Engineer: Which surface does this antibody Fv cover on its target, a KTSC domain-containing protein?

The target is MNLKPVSSSRMNAVGWENNTMFIKFKDGSVYAYMNVSESHYIDFINSPSLGSALARFDKIHPYHRV

The starting design is VH: QVQLVESGGGLVQPGGSLRLSCAASGLIFSDYLFNWVRQAPGKGLEWVSVITLNDDSYYADSVKGRFTISRHNSKNTLYLEMNSLRPEDTAVYYCARLLNVVIFGMDVWGQGTTVTVSS VL: DIQLTQSPSSLSASVGDRVTITCQASQDIGDFLNWYQQKPGKAPKLLIYDATNLHTGVPSRFSASGSGTDFTFTISSLQPEDIATYYCQHPDLSEEITFTFGGGTKVEIK

The predicted pose of the binder on its target:
Amino acid sequence: MNLKPVSSSRMNAVGWENNTMFIKFKDGSVYAYMNVSESHYIDFINSPSLGSALARFDKIHPYHRV
Amino acid sequence: QVQLVESGGGLVQPGGSLRLSCAASGLIFSDYLFNWVRQAPGKGLEWVSVITLNDDSYYADSVKGRFTISRHNSKNTLYLEMNSLRPEDTAVYYCARLLNVVIFGMDVWGQGTTVTVSS
Amino acid sequence: DIQLTQSPSSLSASVGDRVTITCQASQDIGDFLNWYQQKPGKAPKLLIYDATNLHTGVPSRFSASGSGTDFTFTISSLQPEDIATYYCQHPDLSEEITFTFGGGTKVEIK
Repeated sequence: MNLKPVSSSRMNAVGWENNTMFIKFKDGSVYAYMNVSESHYIDFINSPSLGSALARFDKIHPYHRV
Repeated sequence: QVQLVESGGGLVQPGGSLRLSCAASGLIFSDYLFNWVRQAPGKGLEWVSVITLNDDSYYADSVKGRFTISRHNSKNTLYLEMNSLRPEDTAVYYCARLLNVVIFGMDVWGQGTTVTVSS
Repeated sequence: DIQLTQSPSSLSASVGDRVTITCQASQDIGDFLNWYQQKPGKAPKLLIYDATNLHTGVPSRFSASGSGTDFTFTISSLQPEDIATYYCQHPDLSEEITFTFGGGTKVEIK
């Protein structure tokens, strides 16, 4: 799994594989967001604010710590 | 081209029931969240309900317990089942799609269907 | 319960005028505020999302600013086709997912 570095106050990197989005946070934690289509992932990574995008993802995608 | 078309509006007596449909085309229906929004004659917009990707549903207080939002992804159709209708439910009902899962603005709207609740 | 108060409720302006509409939230909503245009007899149209971002295809004379509780929507040079009612709207994600619209601002040409 290849995580892409991102510009965010809280997140270091984000990746997508097999309908799952992965986020590596600056505190070292990694979370997996389930049921994320490729188009959902593209919308996320292209958002003007990844923090605002994540707030919405948290409400509509199941997630867990990896 | 993305298009939403509502149907099922009409005249109904207070206490009655009605089911609205919203047929969608030009999109991967299961990728989006959908809303119902209504507008009483001469009044502003009022949000009614939303359904999420995992079929969780949320409602405005004014319709809780009386209205049910649902969808059939294979039919590309959104529904609003309305029960115990009241005169104040009289409005044009729009279905609207959220732009995407990260922007909670409603970018595609139908033309609306009119519900009149009157004796 | 988050309430949105738009001001003014209506206004008349001349073609070419700068028009300003405000939306005030009853509590801090960050940048989670959208703006819509509804022309008479038509469905609403998204203009601005997340306080400041112009939606695709929307003319550059439309803009918006603000965060927290105070938001401003501006038409830099009013055109005849801008006759409409404008609504602000907030998606509230604090507990459930709910949406609130402001009362609207009717804009007319004098």

Analyst: A mostly helical patch, running from Ser39 to Ile60, and its adjoining loops. Every structure and outcome here is a prediction, with no binding measurement behind it. Numbering is sequential along each chain; HC and LC mark the antibody's heavy and light chains, and unlabelled residues are the target's.

Engineer: What comes of isoleucine in place of HC Asp31, with lysine in place of HC Leu53?

Analyst: Predicted affinity falls. In CDR-H1, the aspartate hydrogen-bonds to Ser39, which isoleucine's side chain cannot do, while lysine brings a charge near hydrophobic Ile60. Either could matter, but the variant has no reliable pose.

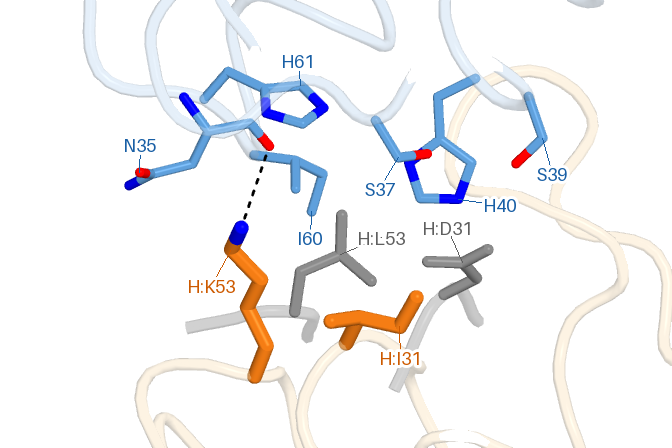
HC Asp31 to isoleucine and HC Leu53 to lysine near Ser39, His40 and Ile60, with old side chains gray, new ones orange and target residues blue. Only one of the repeated predictions is pictured each time, with dashes for its possible hydrogen bonds; a bond that most other predictions lack is treated as absent in the text.

Engineer: And alanine in place of HC Asp31, with arginine in place of HC Phe104?

Analyst: This is inferior by the score, and its pose is uncertain. The CDR-H3 phenylalanine rests against Arg56 and Ile60, so an arginine might repel Arg56. Alanine also gives up the Ser39 bond.

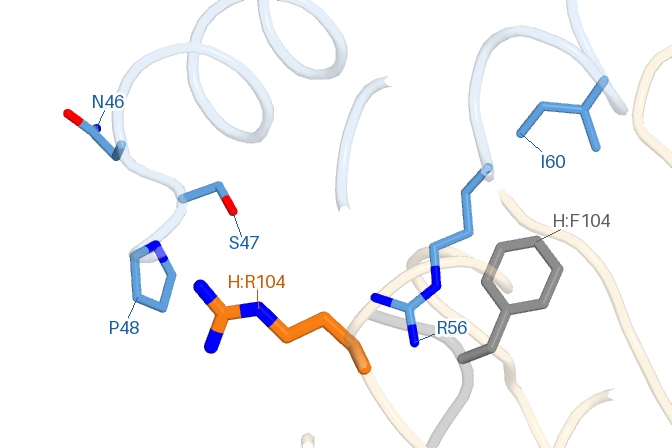
HC Phe104 to arginine near Arg56 and Ile60, laid onto the parent's pose.

Engineer: What about threonine in place of HC Val101 and arginine in place of LC Phe32?

Analyst: The pair is less likely to bind, by the model, which cannot place it with confidence. The valine sits against His40, Phe57 and Ile60, and the phenylalanine against Ser52 and Arg56. Adding polarity to either contact may be costly.

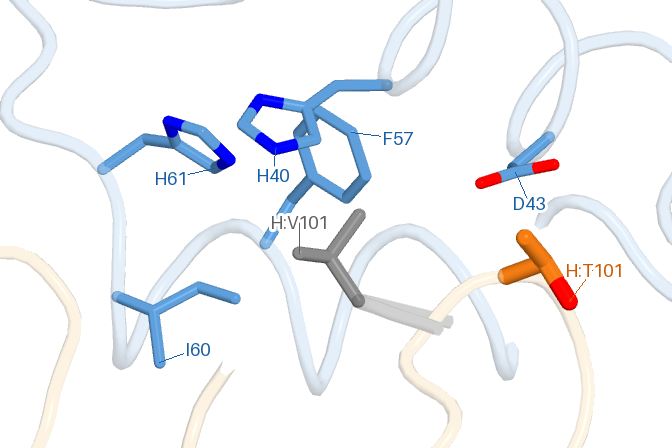
HC Val101 to threonine near His40, Phe57 and Ile60, laid onto the parent's pose.

Engineer: Take glutamate in place of HC Asp31 and tyrosine in place of LC Asn53.

Analyst: That is predicted to bind more tightly and becomes the parent sequence. The longer acid hydrogen-bonds to Ser37 instead of Ser39, keeping its backbone bond to His40. In CDR-L2, tyrosine's ring lies against Pro48, which asparagine only grazed. Either could be responsible.

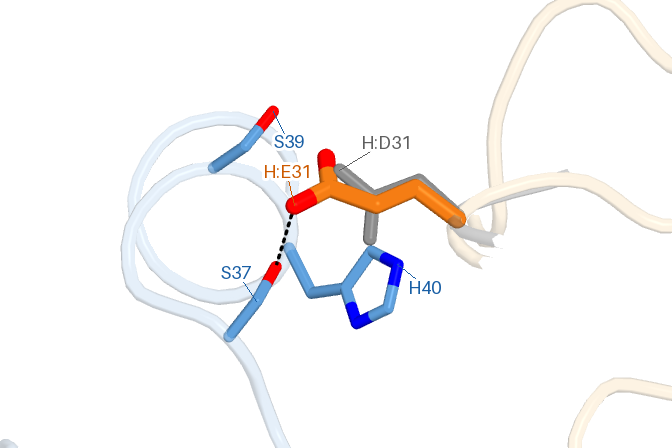
HC Asp31 to glutamate beside Ser37, Ser39 and His40.

Engineer: How does valine in place of HC Leu33 fare, with alanine in place of HC Ser57?

Analyst: Predicted affinity rises, and both are carried forward. The shorter valine mostly withdraws from Ile60, and HC Leu53 now packs there, perhaps using the freed room. HC position 57 has no lasting contact either way.

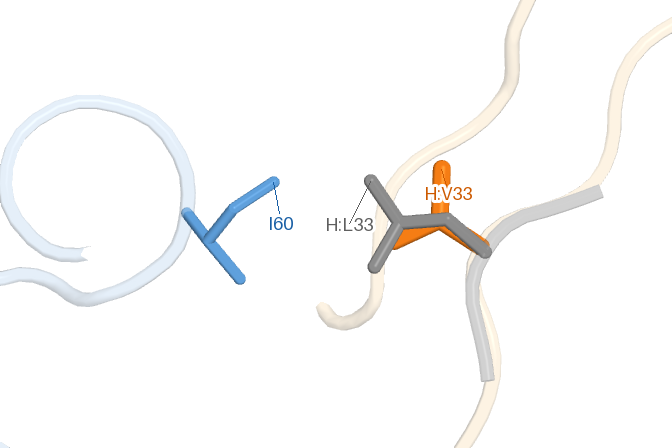
HC Leu33 to valine beside Ile60.

Engineer: Then glycine in place of HC Phe104 and isoleucine in place of LC Tyr53?

Analyst: They are expected to reduce affinity sharply. No trustworthy pose emerges, but the pair removes two rings, one covering Arg56 and Ile60, the other Pro48.

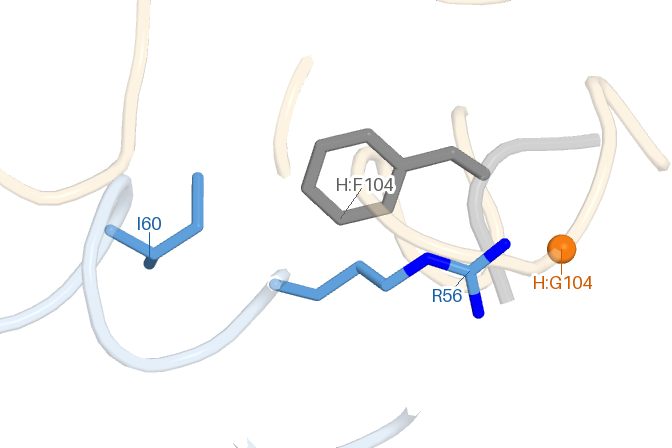
HC Phe104 to glycine near Arg56 and Ile60, laid onto the parent's pose.

Engineer: What of glutamine in place of HC Glu31, with tyrosine in place of LC Leu93?

Analyst: This is far inferior by the score, with no dependable pose. The CDR-L3 leucine fits against Arg56 and Lys59, where tyrosine may be too bulky. Glutamine could in principle keep the backbone bond to His40, though its share is unknown.

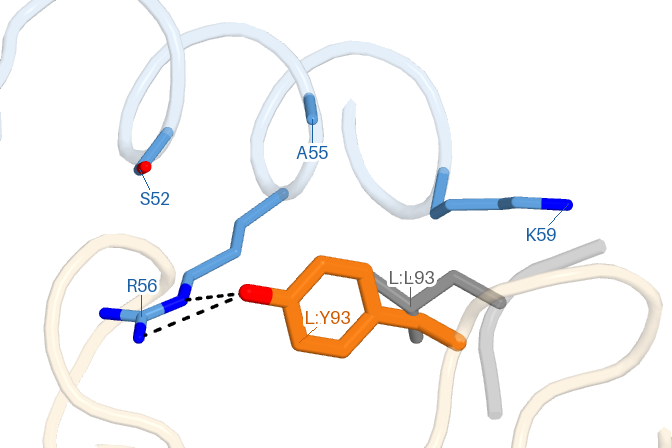
LC Leu93 to tyrosine near Ala55, Arg56 and Lys59.

Engineer: And methionine in place of HC Phe104, alone?

Analyst: It is much less likely to bind, by the model, and the pose becomes uncertain. Since even a hydrophobic substitute fares poorly, Arg56 and Ile60 seem to favor the flat aromatic ring, which arginine and glycine also lack.

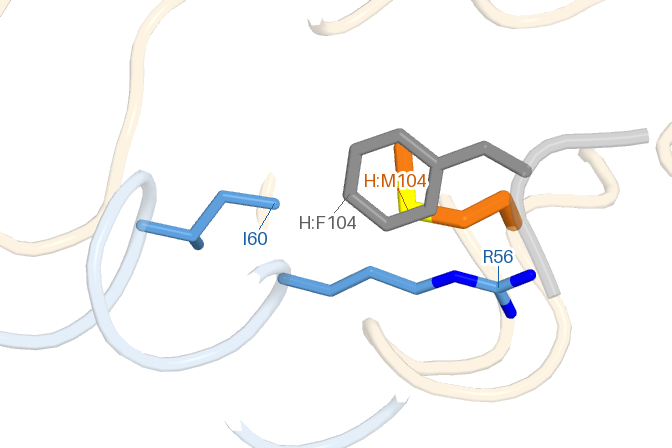
HC Phe104 to methionine beside Arg56 and Ile60.

Engineer: What happens with tryptophan in place of HC Asn54 and aspartate in place of HC Val101?

Analyst: Predicted affinity falls steeply, and no pose is convincing. Aspartate would bury a charge against Phe57, while tryptophan adds bulk where asparagine only skims Asn35, Ile60 and Pro62.

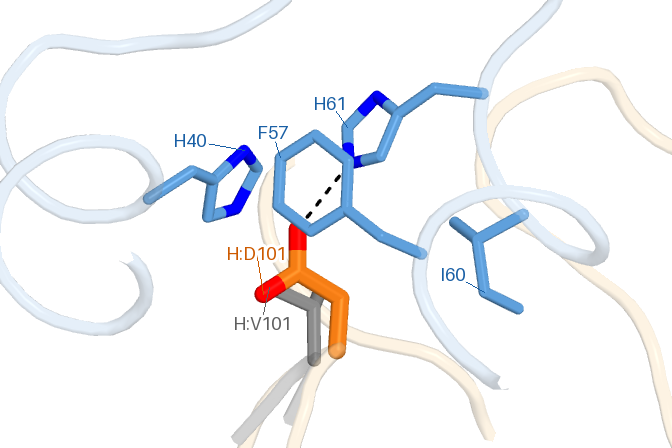
HC Val101 to aspartate near His40, Phe57 and Ile60.

Engineer: How about leucine in place of HC Val102 and glutamate in place of LC Asp31?

Analyst: The variant is predicted to bind far more weakly. The valine nestles among Asp43, Phe44, Ala53 and Phe57, its backbone bonded to Arg56, whereas the aspartate hardly reaches Ser52. I suspect leucine overfills the pocket, but without a reliable pose or a lone mutation that remains inference.

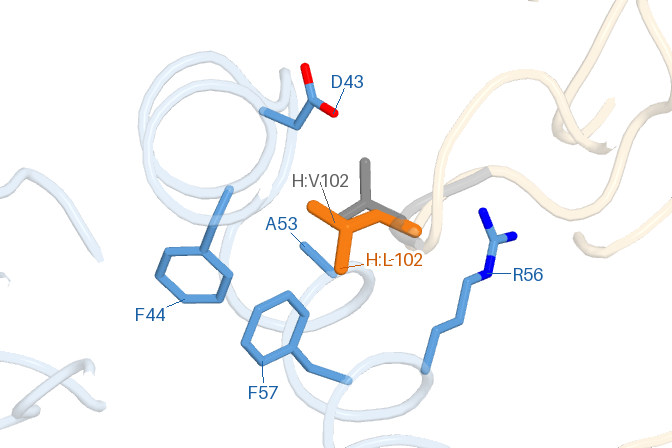
HC Val102 to leucine among Asp43, Phe44, Ala53, Arg56 and Phe57.

Engineer: What does glycine in place of LC Ser94 do?

Analyst: Predicted affinity stays about level, so the parent sequence stands. Serine only brushed Lys59; glycine makes a backbone hydrogen bond to it, and LC Leu93 gains contact with Ala55. Glycine's flexibility may offset those gains.

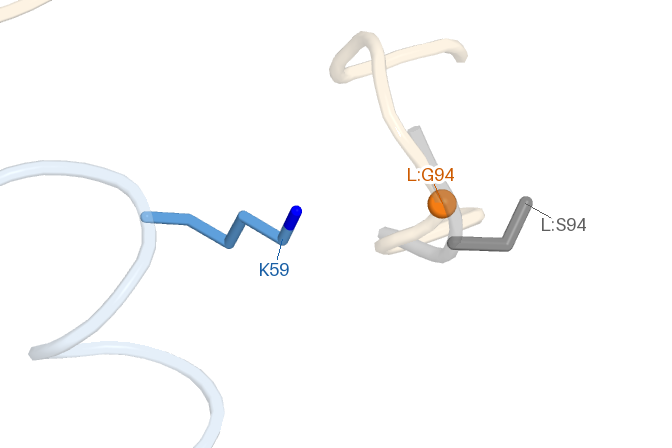
LC Ser94 to glycine beside Lys59.

Engineer: And glycine in place of HC Asp55, with serine in place of HC Asn100?

Analyst: This is superior by the score and becomes the parent sequence. The contacts do not explain why: HC position 55 has no stable partner before or after, and serine loses most of asparagine's packing against Asp43.

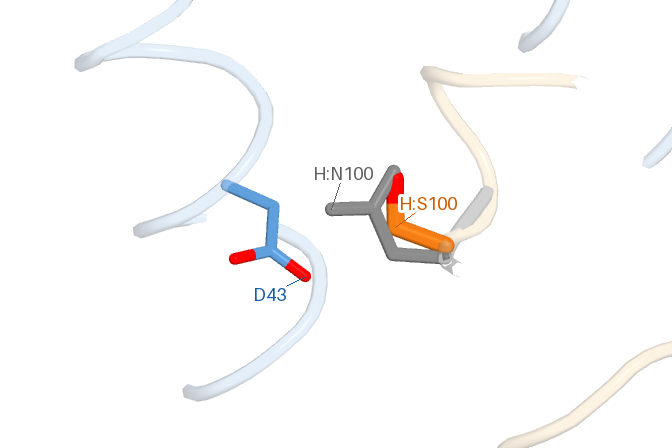
HC Asn100 to serine beside Asp43.

Engineer: What about glutamate in place of LC Pro91?

Analyst: It is expected to enhance affinity greatly, and is kept. The CDR-L3 proline had no steady contact, whereas glutamate forms a salt bridge with Arg56, joining the one from LC Asp50. That second charge pairing probably drives the gain, though LC Leu93 also picks up Ala55.

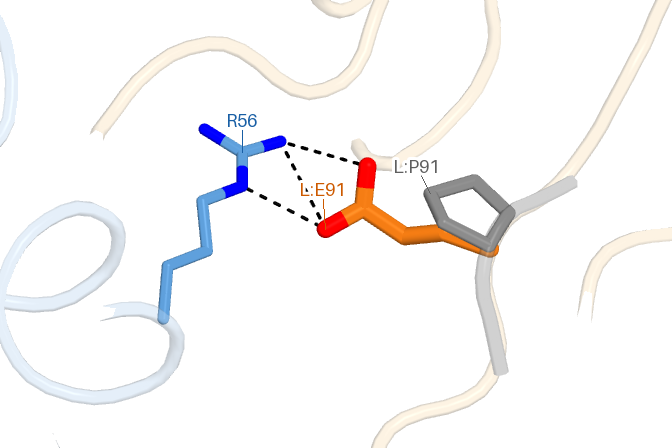
LC Pro91 to glutamate beside Arg56.

Engineer: Take glutamate in place of LC Asp50 and histidine in place of LC Leu93.

Analyst: Predicted affinity falls. The Arg56 salt bridge survives, and histidine still lies against Ala55, Arg56 and Lys59, but loses leucine's backbone bond to Lys59. LC Ser94 gains such a bond and CDR-H2 adds packing, so the contacts leave the cause unclear.

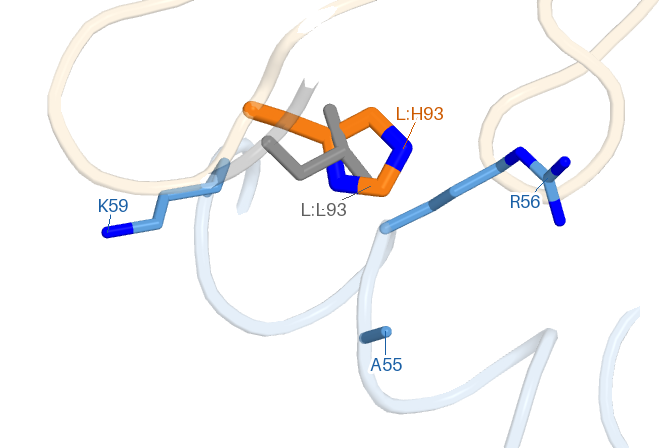
LC Leu93 to histidine beside Ala55, Arg56 and Lys59.

Engineer: How do isoleucine in place of HC Val101 and leucine in place of LC Phe32 fare?

Analyst: Together they are far less likely to bind, by the model. Isoleucine keeps His40 and Phe57 but trades Ile60 for His61, and leucine largely loses the ring's contact with Ser52 and Arg56. HC Glu31 gains a bond to Ser39, yet shape appears to matter even when hydrophobic character is preserved.

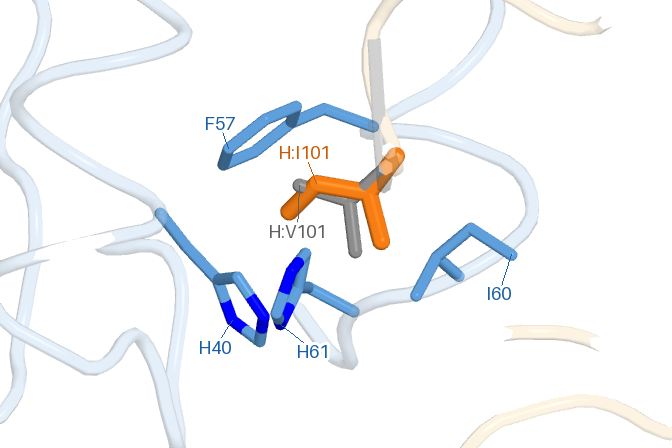
HC Val101 to isoleucine near His40, Phe57, Ile60 and His61.

Engineer: And aspartate in place of HC Thr52, with phenylalanine in place of HC Asn54?

Analyst: That is predicted to bind more weakly. Phenylalanine packs against Asn35, Ile60 and His61, but gives up the hydrogen bond that asparagine makes to the Ile60 backbone in this parent. Aspartate, like threonine, only grazes Lys59. The lost bond may outweigh the added packing.

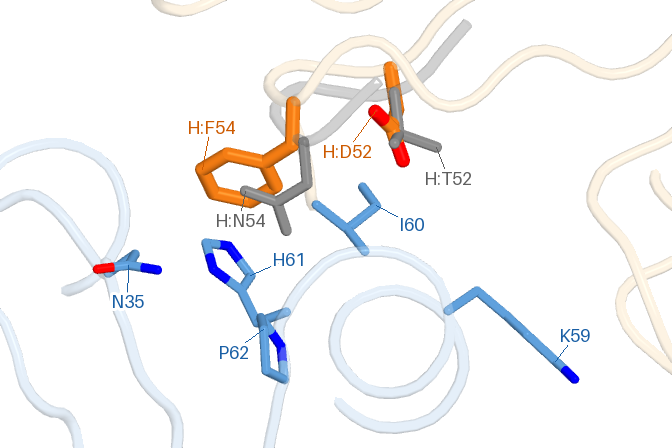
HC Asn54 to phenylalanine and HC Thr52 to aspartate near Asn35, Lys59, Ile60 and His61.

Engineer: What of asparagine in place of HC Glu31?

Analyst: It is about equal by the score, so glutamate stays. Both pack against His40 and bond to it through their backbone, suggesting that the charge is dispensable.

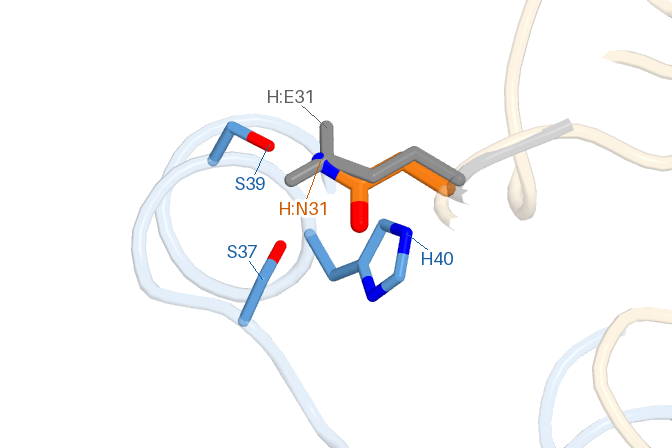
HC Glu31 to asparagine beside Ser37, Ser39 and His40.

Engineer: Which design comes out best overall?

Analyst: The one carrying HC Glu31, Val33, Gly55, Ala57 and Ser100 with LC Tyr53 and Glu91. It is far superior to the start by the score, and its predicted interface is confident.

Its sequence is VH: QVQLVESGGGLVQPGGSLRLSCAASGLIFSEYVFNWVRQAPGKGLEWVSVITLNGDAYYADSVKGRFTISRHNSKNTLYLEMNSLRPEDTAVYYCARLLSVVIFGMDVWGQGTTVTVSS VL: DIQLTQSPSSLSASVGDRVTITCQASQDIGDFLNWYQQKPGKAPKLLIYDATYLHTGVPSRFSASGSGTDFTFTISSLQPEDIATYYCQHEDLSEEITFTFGGGTKVEIK

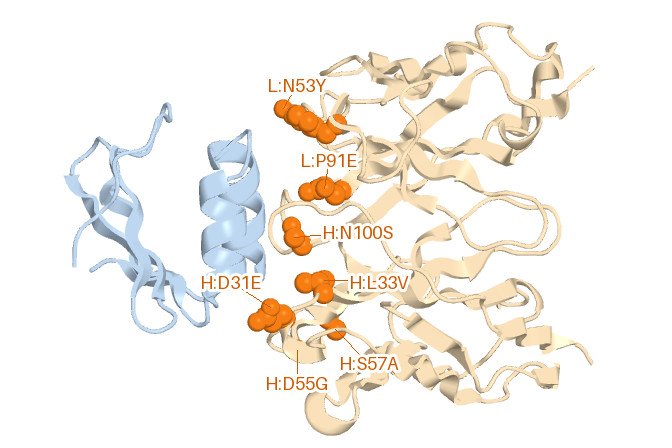
The final complex, with the target pale blue, the binder pale orange and side chains that differ from the start as orange spheres.

Engineer: So what does this target want from a binder?

Analyst: The predictions favor surrounding Arg56 with two acids, LC Asp50 and Glu91, and two aromatic rings, HC Phe104 and LC Phe32. Lone mutations support HC Phe104 and LC Glu91; the others rest on contacts and paired changes. Compact valines at HC 101 and 102 suit the surface around Phe57, and leucines at HC 53 and LC 93 suit Ile60 and Lys59. At the rim, the predictions favor HC Asn54 bonding to the Ile60 backbone and LC Tyr53 over Pro48, while HC 31 and LC 94 allow some variation. They argue against removing the rings, bringing positive charge near Arg56, or making the valines larger or more polar.